# Minibinder design against a SunI-like PH domain

A phenylalanine on one of the target's loops meets both contacting helices of the starting binder, a 94-residue miniprotein. The target is the sublancin immunity protein SunI-like PH domain-containing protein from Bacillaceae, possibly just one domain of it.

Target sequence: MFEVRVKHTGRTIKIRWQFFKVDIPAEDILDIYQDETYGGGPADAVRIGFPSATTDRIVMKTTKETYILFTTSPATILATLRK

Starting binder: QSALEELLEYVKEFLGSESEDGLPKRLLKINQMYNKAYDKLSPKTREKLLKKLQKMFMIAEKYIGKDPKKAFKEVKKEAKEFYKILEKEIKAQQ

Predicted structure:
């Protein structure tokens, strides 16, 4: 219900959460890593999901935006993003 | 102006609005700002604010396609509580 959903379909990464949706060409992804430090990152990063004590943060840098995904399933999200 | 004060100001502007236009984007903006302020909140306040924010999203999801004015009215009820909780936290940090 409140989980960030990620799919990799062909050459497109699809991110969905609540009212948020974005489709990103896989070729636009520059870096993907898990971030432990805080709710920081660039001030203008697009933050997707609810931060909580039980969610982890995945940073996805692209040619246009930096996204921060909050998830309880970081291994699954990373595997999907890295395909 | 700190991330907490920016969040408080935005929620105040939301509460003062009379238009239900763009409710999804406005909720996403509140969450964006909440995310930026999260680490500056006490753990107890984080839990209280999260519950209110989740409820605002649930209400909007349920009603925005059916009765946007109702969705806006009910979301504002939760946003008022969110504002009070946040204001108390900011004052406690001063």
């Amino acid at each position: 219900m409140f989980e960030v959903r990620v799919k990799h379909t062909g050459r497109t990464i699809k991110i969905r959460w609540q009212f948020f949706k974005v489709d990103i060409p896989a070729e636009d992804i520059l870096d993907i890593y898990q971030d432990e430090t805080y709710g920081g990152g660039p001030a203008d990063a697009v933050r997707i999901g609810f931060p909580s004590a039980t969610t982890d943060r995945i940073v996805m840098k692209t040619t246009k935006e930096t996204y921060i995904l909050f998830t309880t399933s970081p291994a699954t999200i990373l595997a999907t993003l890295r395909k | 102006q700190s991330a907490l004060e920016e969040l408080l100001e935005y929620v105040k502007e939301f509460l003062g609005s009379e238009s239900e236009d763009g409710l999804p984007k406005r909720l996403l903006k509140i969450n964006q700002m909440y995310n930026k302020a999260y680490d500056k909140l006490s753990p107890k306040t984080r839990e209280k604010l999260l519950k209110k924010l989740q409820k605002m999203f649930m209400i909007a999801e349920k009603y925005i396609g059916k009765d946007p004015k109702k969705a806006f009215k009910e979301v504002k009820k939760e946003a008022k509580e969110f504002y009070k909780i946040l204001e108390k936290e900011i004052k406690a940090q001063q």

All structures and binding effects here are computed, not measured. That phenylalanine is target F50. Binder helix 2 runs from target W17, F19 and F20 past R47 to P51, while helix 3 covers target F2, F19 and F50. Substitutions are always in the binder, and each design is built on and compared with the reference, the best design so far.

## The aromatic patch and the strand beside it

With L27S, L53I and A60V installed, the binder is predicted to be inferior. In helix 3, I53 still touches target F50 and V60 target F19, but S27 in helix 2 gives up a marginal contact with target F19. Helix 2 also loses hydrogen bonds to the backbone of target A45 and A53, suggesting a shift that cannot be traced to one substitution.

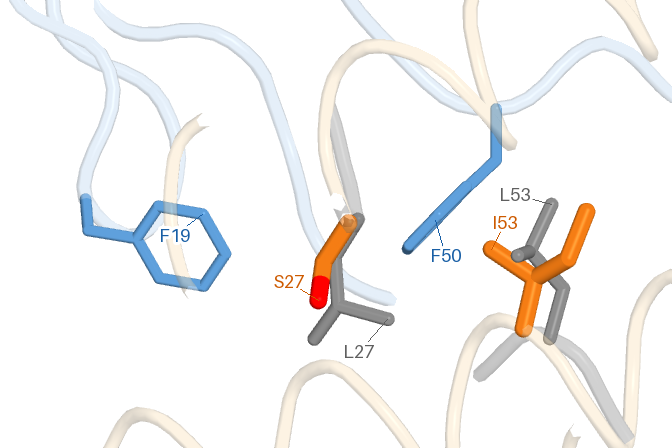
L53I and L27S near target F19 and F50, with old side chains gray, new ones orange and target residues blue. Here and below, any dashes link polar atoms that lie close in one sampled model; a bond that most other predictions lack is treated as absent in the text.

For Q32K, the prediction is worse binding. Binder Q32, in helix 2, lies against target R47 and hydrogen-bonds to the backbone of target A45 and R47. Lysine makes no stable contact, perhaps because it lacks the amide and brings positive charge next to an arginine.

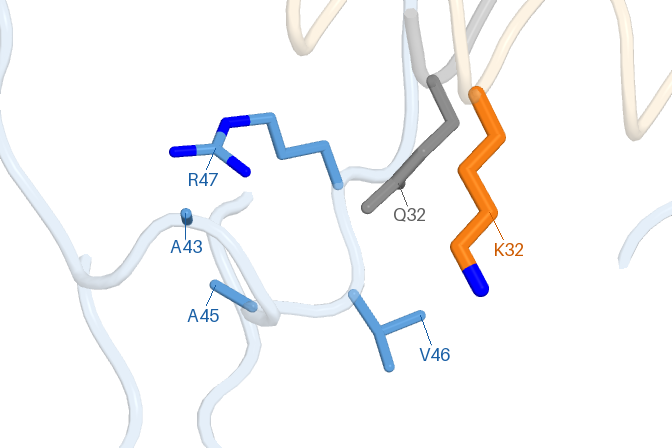
Q32K with target A43, A45, V46 and R47.

The variant with L28F, L50M and Q54N probably binds far less strongly. In the reference, binder L28 sits against target W17, F19 and F20, while L50 and Q54 in helix 3 contact target F50. The variant has no reliable modelled arrangement, so contacts cannot explain the loss.

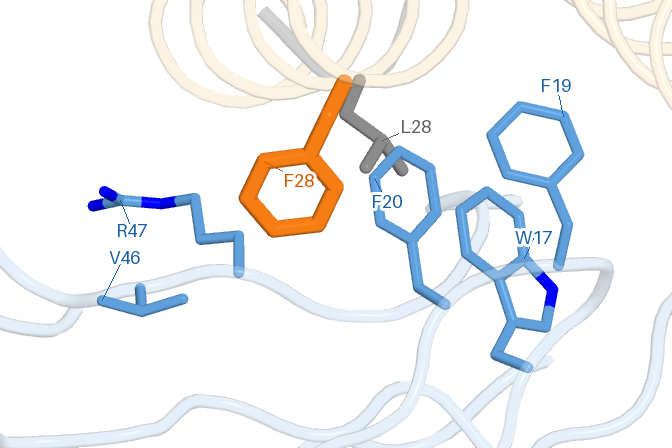
L28F with target W17, F19, F20, V46 and R47.

## The edge of helix 3

If R46Q is introduced, the computed verdict is essentially no change. Neither side chain at this helix 3 position keeps a contact with the target, so its charge appears to matter little.

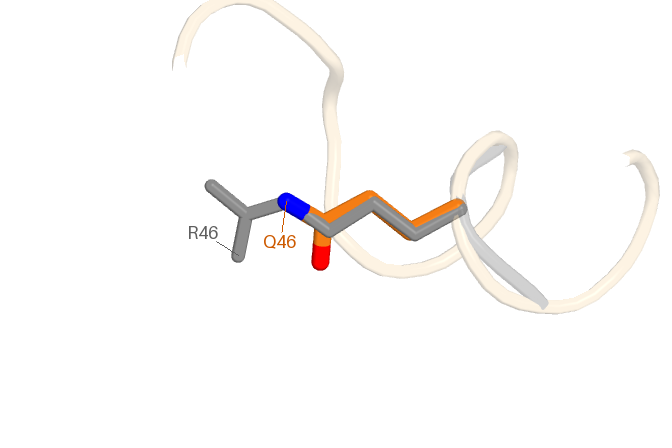
R46Q, with no target residue close enough to draw.

## The loop around target P51

With Q32N, Y38F and M58I together, predicted binding deteriorates. The shorter N32 retains the hydrogen bond to target R47 but not to A45. Binder F38, in helix 2, still rests on target P51 and S52, but without the hydroxyl it loses the bond to the target A53 backbone. I58 keeps methionine's contact with target F2. The polar losses may contribute, though neither is isolated.

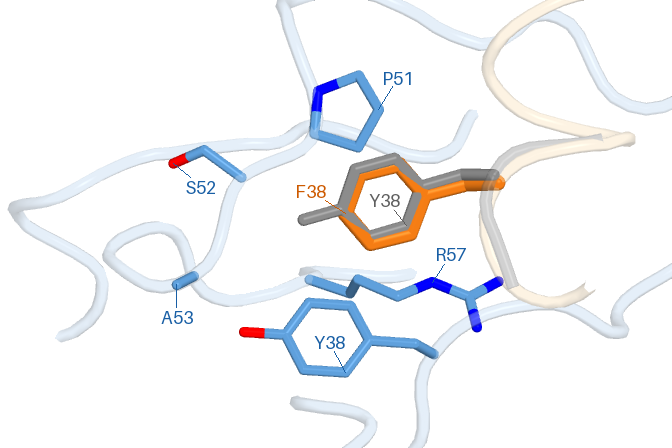
Y38F with target Y38, P51, S52, A53 and R57.

The combination of Y38F, E61Q and I64P shows reduced binding in the model. Binder F38 again lacks the bond to target A53, although it now touches target Y38. In helix 3, Q61 gains a hydrogen bond to target Q18 and packs against F19, whereas P64 loses a faint contact with target F19. Proline tends to disrupt helices, so it too may contribute.

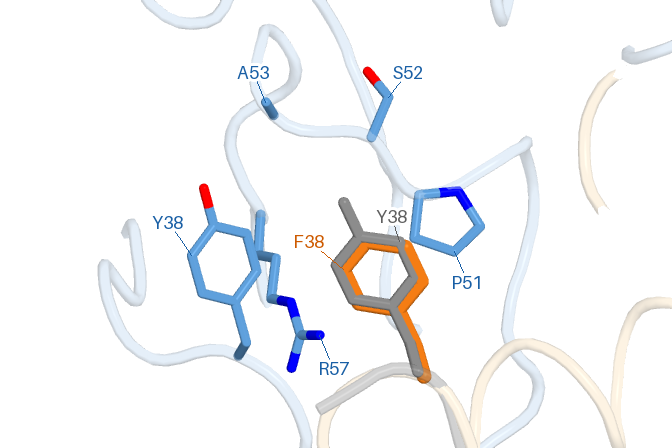
Y38F beside target Y38, P51, S52, A53 and R57.

With Y38R alone, the binder is expected to be inferior. Arginine contacts target P51 and hydrogen-bonds to its backbone, but gives up target S52 and A53. Neighbouring binder D39 also loses its contact with target Y38 and its bond to G39. Tyrosine's ring and hydroxyl together seem to fit this loop better.

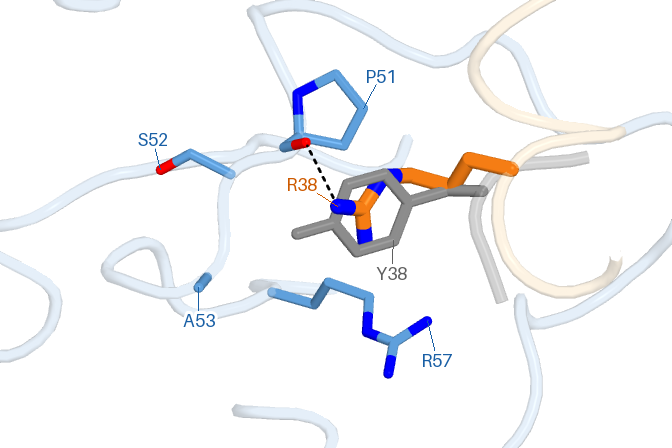
Y38R with target P51, S52, A53 and R57.

## The contacts around target F50 and F2

For N31T, the prediction is about the same binding. Threonine preserves this helix 2 position's packing against target W17 and F50 but drops the hydrogen bond to the target G49 backbone. The bonds from binder Q32 to target A45 and from binder Y38 to target A53 also disappear, so none of these appears essential in itself.

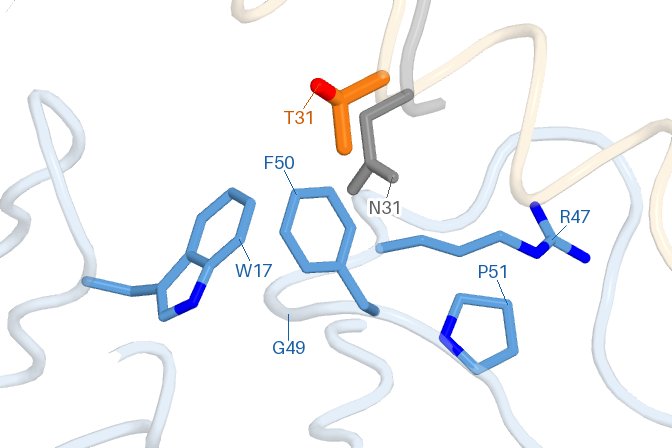
N31T with target W17, R47, G49, F50 and P51.

The M58I variant probably binds about as strongly as the reference. Either hydrophobic side chain reaches target F2 from helix 3. This points to Q32N, Y38F or both as the problem in the earlier design containing M58I.

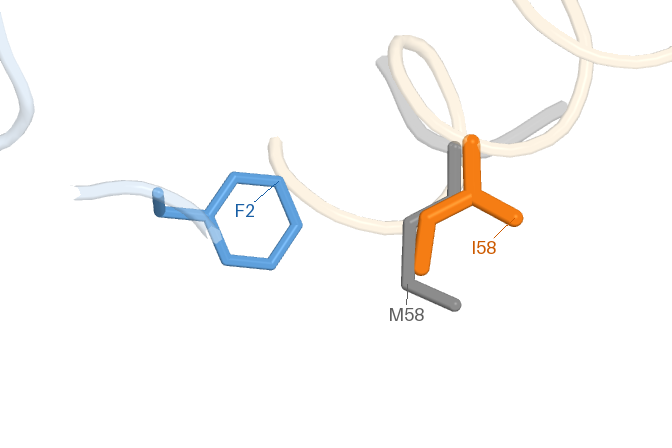
M58I with target F2.

## The loops near target R57

If Y38D, Q54M and I64A are introduced, the computed verdict is impairment. The short, charged D38 only grazes target P51, and binder D39 loses its bond to target G39. M54 keeps glutamine's contacts with target F2 and F50, while A64 no longer reaches target F19. Losing tyrosine is a plausible cause, consistent with the other designs that replace it.

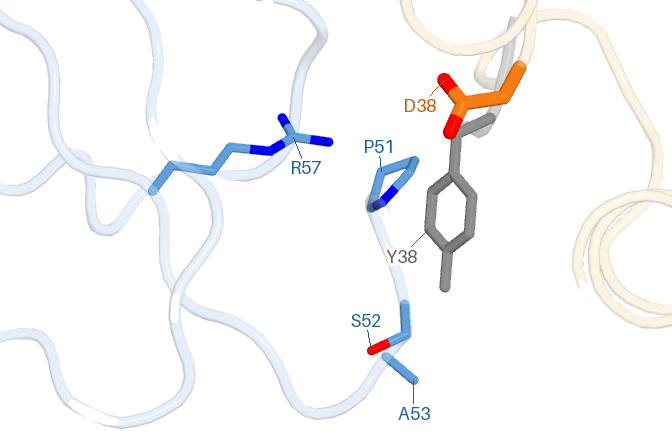
Y38D with target P51, S52, A53 and R57.

With D39E, predicted binding stays roughly unchanged. The longer glutamate in helix 2 gives up contacts with target Y38 and G39 but keeps the salt bridge to target R57, suggesting that charge matters more than exact fit.

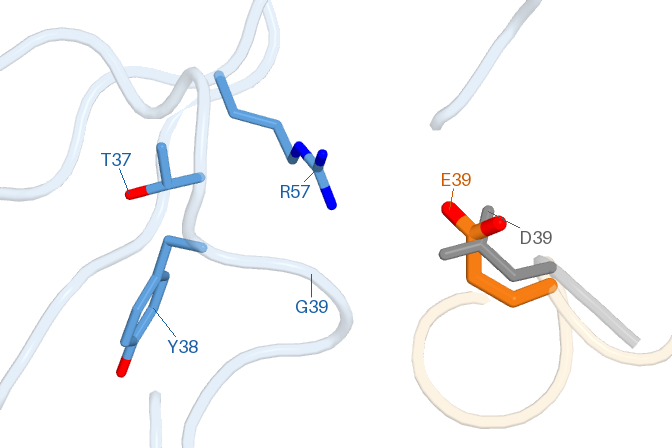
D39E with target T37, Y38, G39 and R57.

The combination of L28V, D39E and L50Y shows greatly reduced binding in the model. The smaller V28 loses target W17 and only brushes F19 and F20. Binder E39 now touches target Y38 without bridging to R57, and binder Y50 stays on target F50. Since D39E alone is tolerated, poor filling at position 28 or added bulk at 50 is the likelier cause.

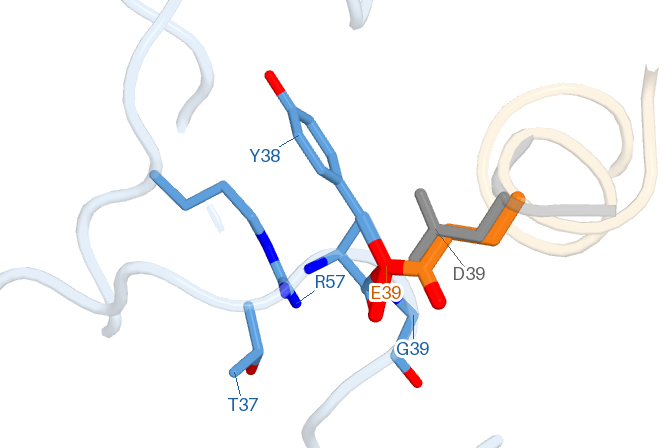
D39E beside target T37, Y38, G39 and R57.

## The centre of the interface

With Q32K, L53Y and F57H installed, the binder is predicted to be far inferior, and no dependable complex emerges. Q32K is already unfavourable alone. Binder L53 normally touches target F50, and F57 spans target W17, Q18, F19 and F50, so more polar replacements may suit this largely aromatic surface poorly.

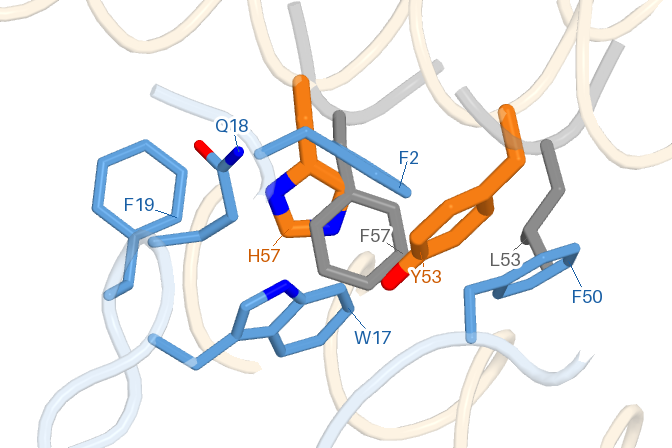
F57H and L53Y with target F2, W17, Q18, F19 and F50.

For N35A, the prediction is far better binding, and this design becomes the reference. Alanine keeps the packing against target R47, P51 and F70 while giving up asparagine's hydrogen bond to the target G49 backbone. Binder K36 gains contact with target A43, and binder Q32 loses its bond to target A45. A small, helix-favouring residue may let helix 2 settle more comfortably without burying a polar amide.

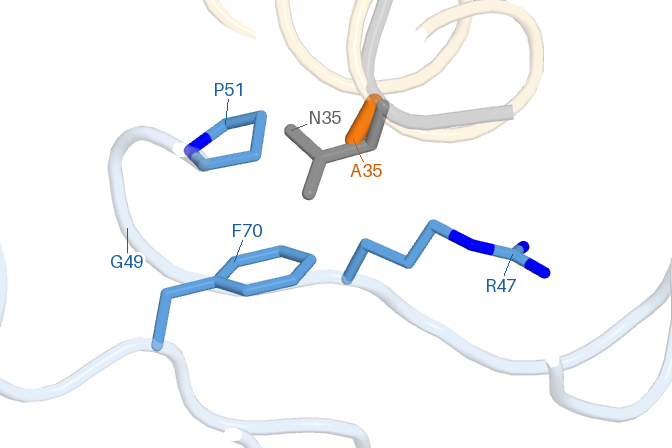
N35A with target R47, G49, P51 and F70.

## The pocket at target W17 and F20

Adding L28F, Y34F and E61K probably strengthens binding, and all three join N35A in the reference. Binder F28 keeps target W17 and F20 and trades F19 for V46. F34 rests on target P51 as tyrosine did, and K61 packs against target F19, which glutamate only skimmed. The larger ring may fill the pocket better, but no substitution is isolated, and L28F also appears in an earlier design that fares far worse with different partners.

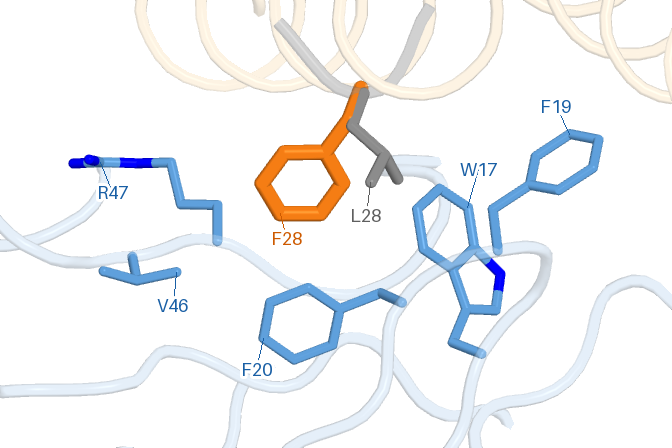
L28F beside target W17, F19, F20, V46 and R47.

If F28N, N31E and L53N are introduced, the computed verdict is severe impairment. No trustworthy arrangement is found, so the explanation is tentative: polar or charged groups replace residues that pack against target W17, F20, V46 and F50, where burying them would be costly.

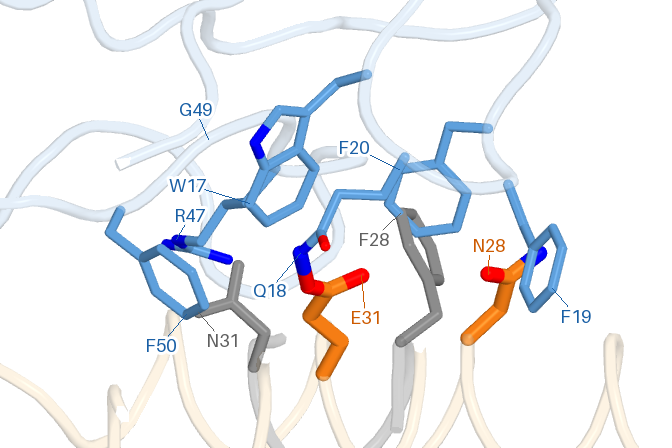
N31E and F28N with target W17, Q18, F19, F20, R47, G49 and F50.

## What the target wants

The best design carries L28F, Y34F, N35A and E61K. It has a confidently modelled interface and is predicted to bind far better than the starting binder.

Final binder: QSALEELLEYVKEFLGSESEDGLPKRLFKINQMFAKAYDKLSPKTREKLLKKLQKMFMIAKKYIGKDPKKAFKEVKKEAKEFYKILEKEIKAQQ

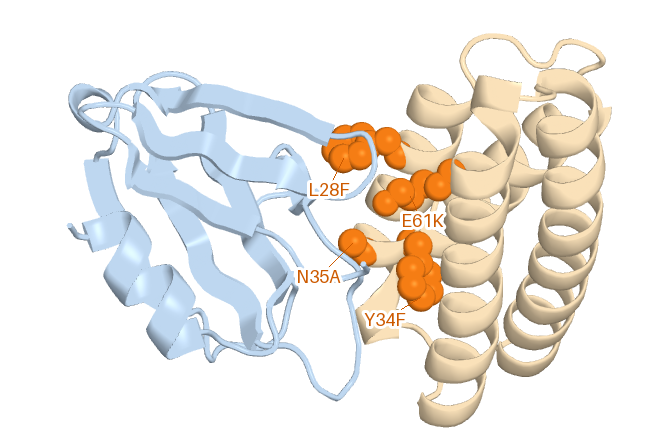
The final complex, with the target pale blue, the binder pale orange and side chains that differ from the start as orange spheres.

The predictions favour hydrophobic cover for target W17, F19, F20 and F50, supplied by a large side chain at binder position 28 together with L50, L53 and F57, although these positions are only tested in combinations. Along helix 2, they favour glutamine at 32 beside target R47, a small alanine at 35 against target P51 and F70, tyrosine at 38 on the P51 loop, and an acid at 39 facing target R57. Binder F34 and K61 fit without individual proof of benefit, and positions 31, 46 and 58 each tolerate the single substitution tried.

The predictions argue against lysine at binder position 32, replacing binder Y38, and combinations that shrink position 28 or add polarity over the aromatic patch. Preserving every hydrogen bond appears less important than a good fit.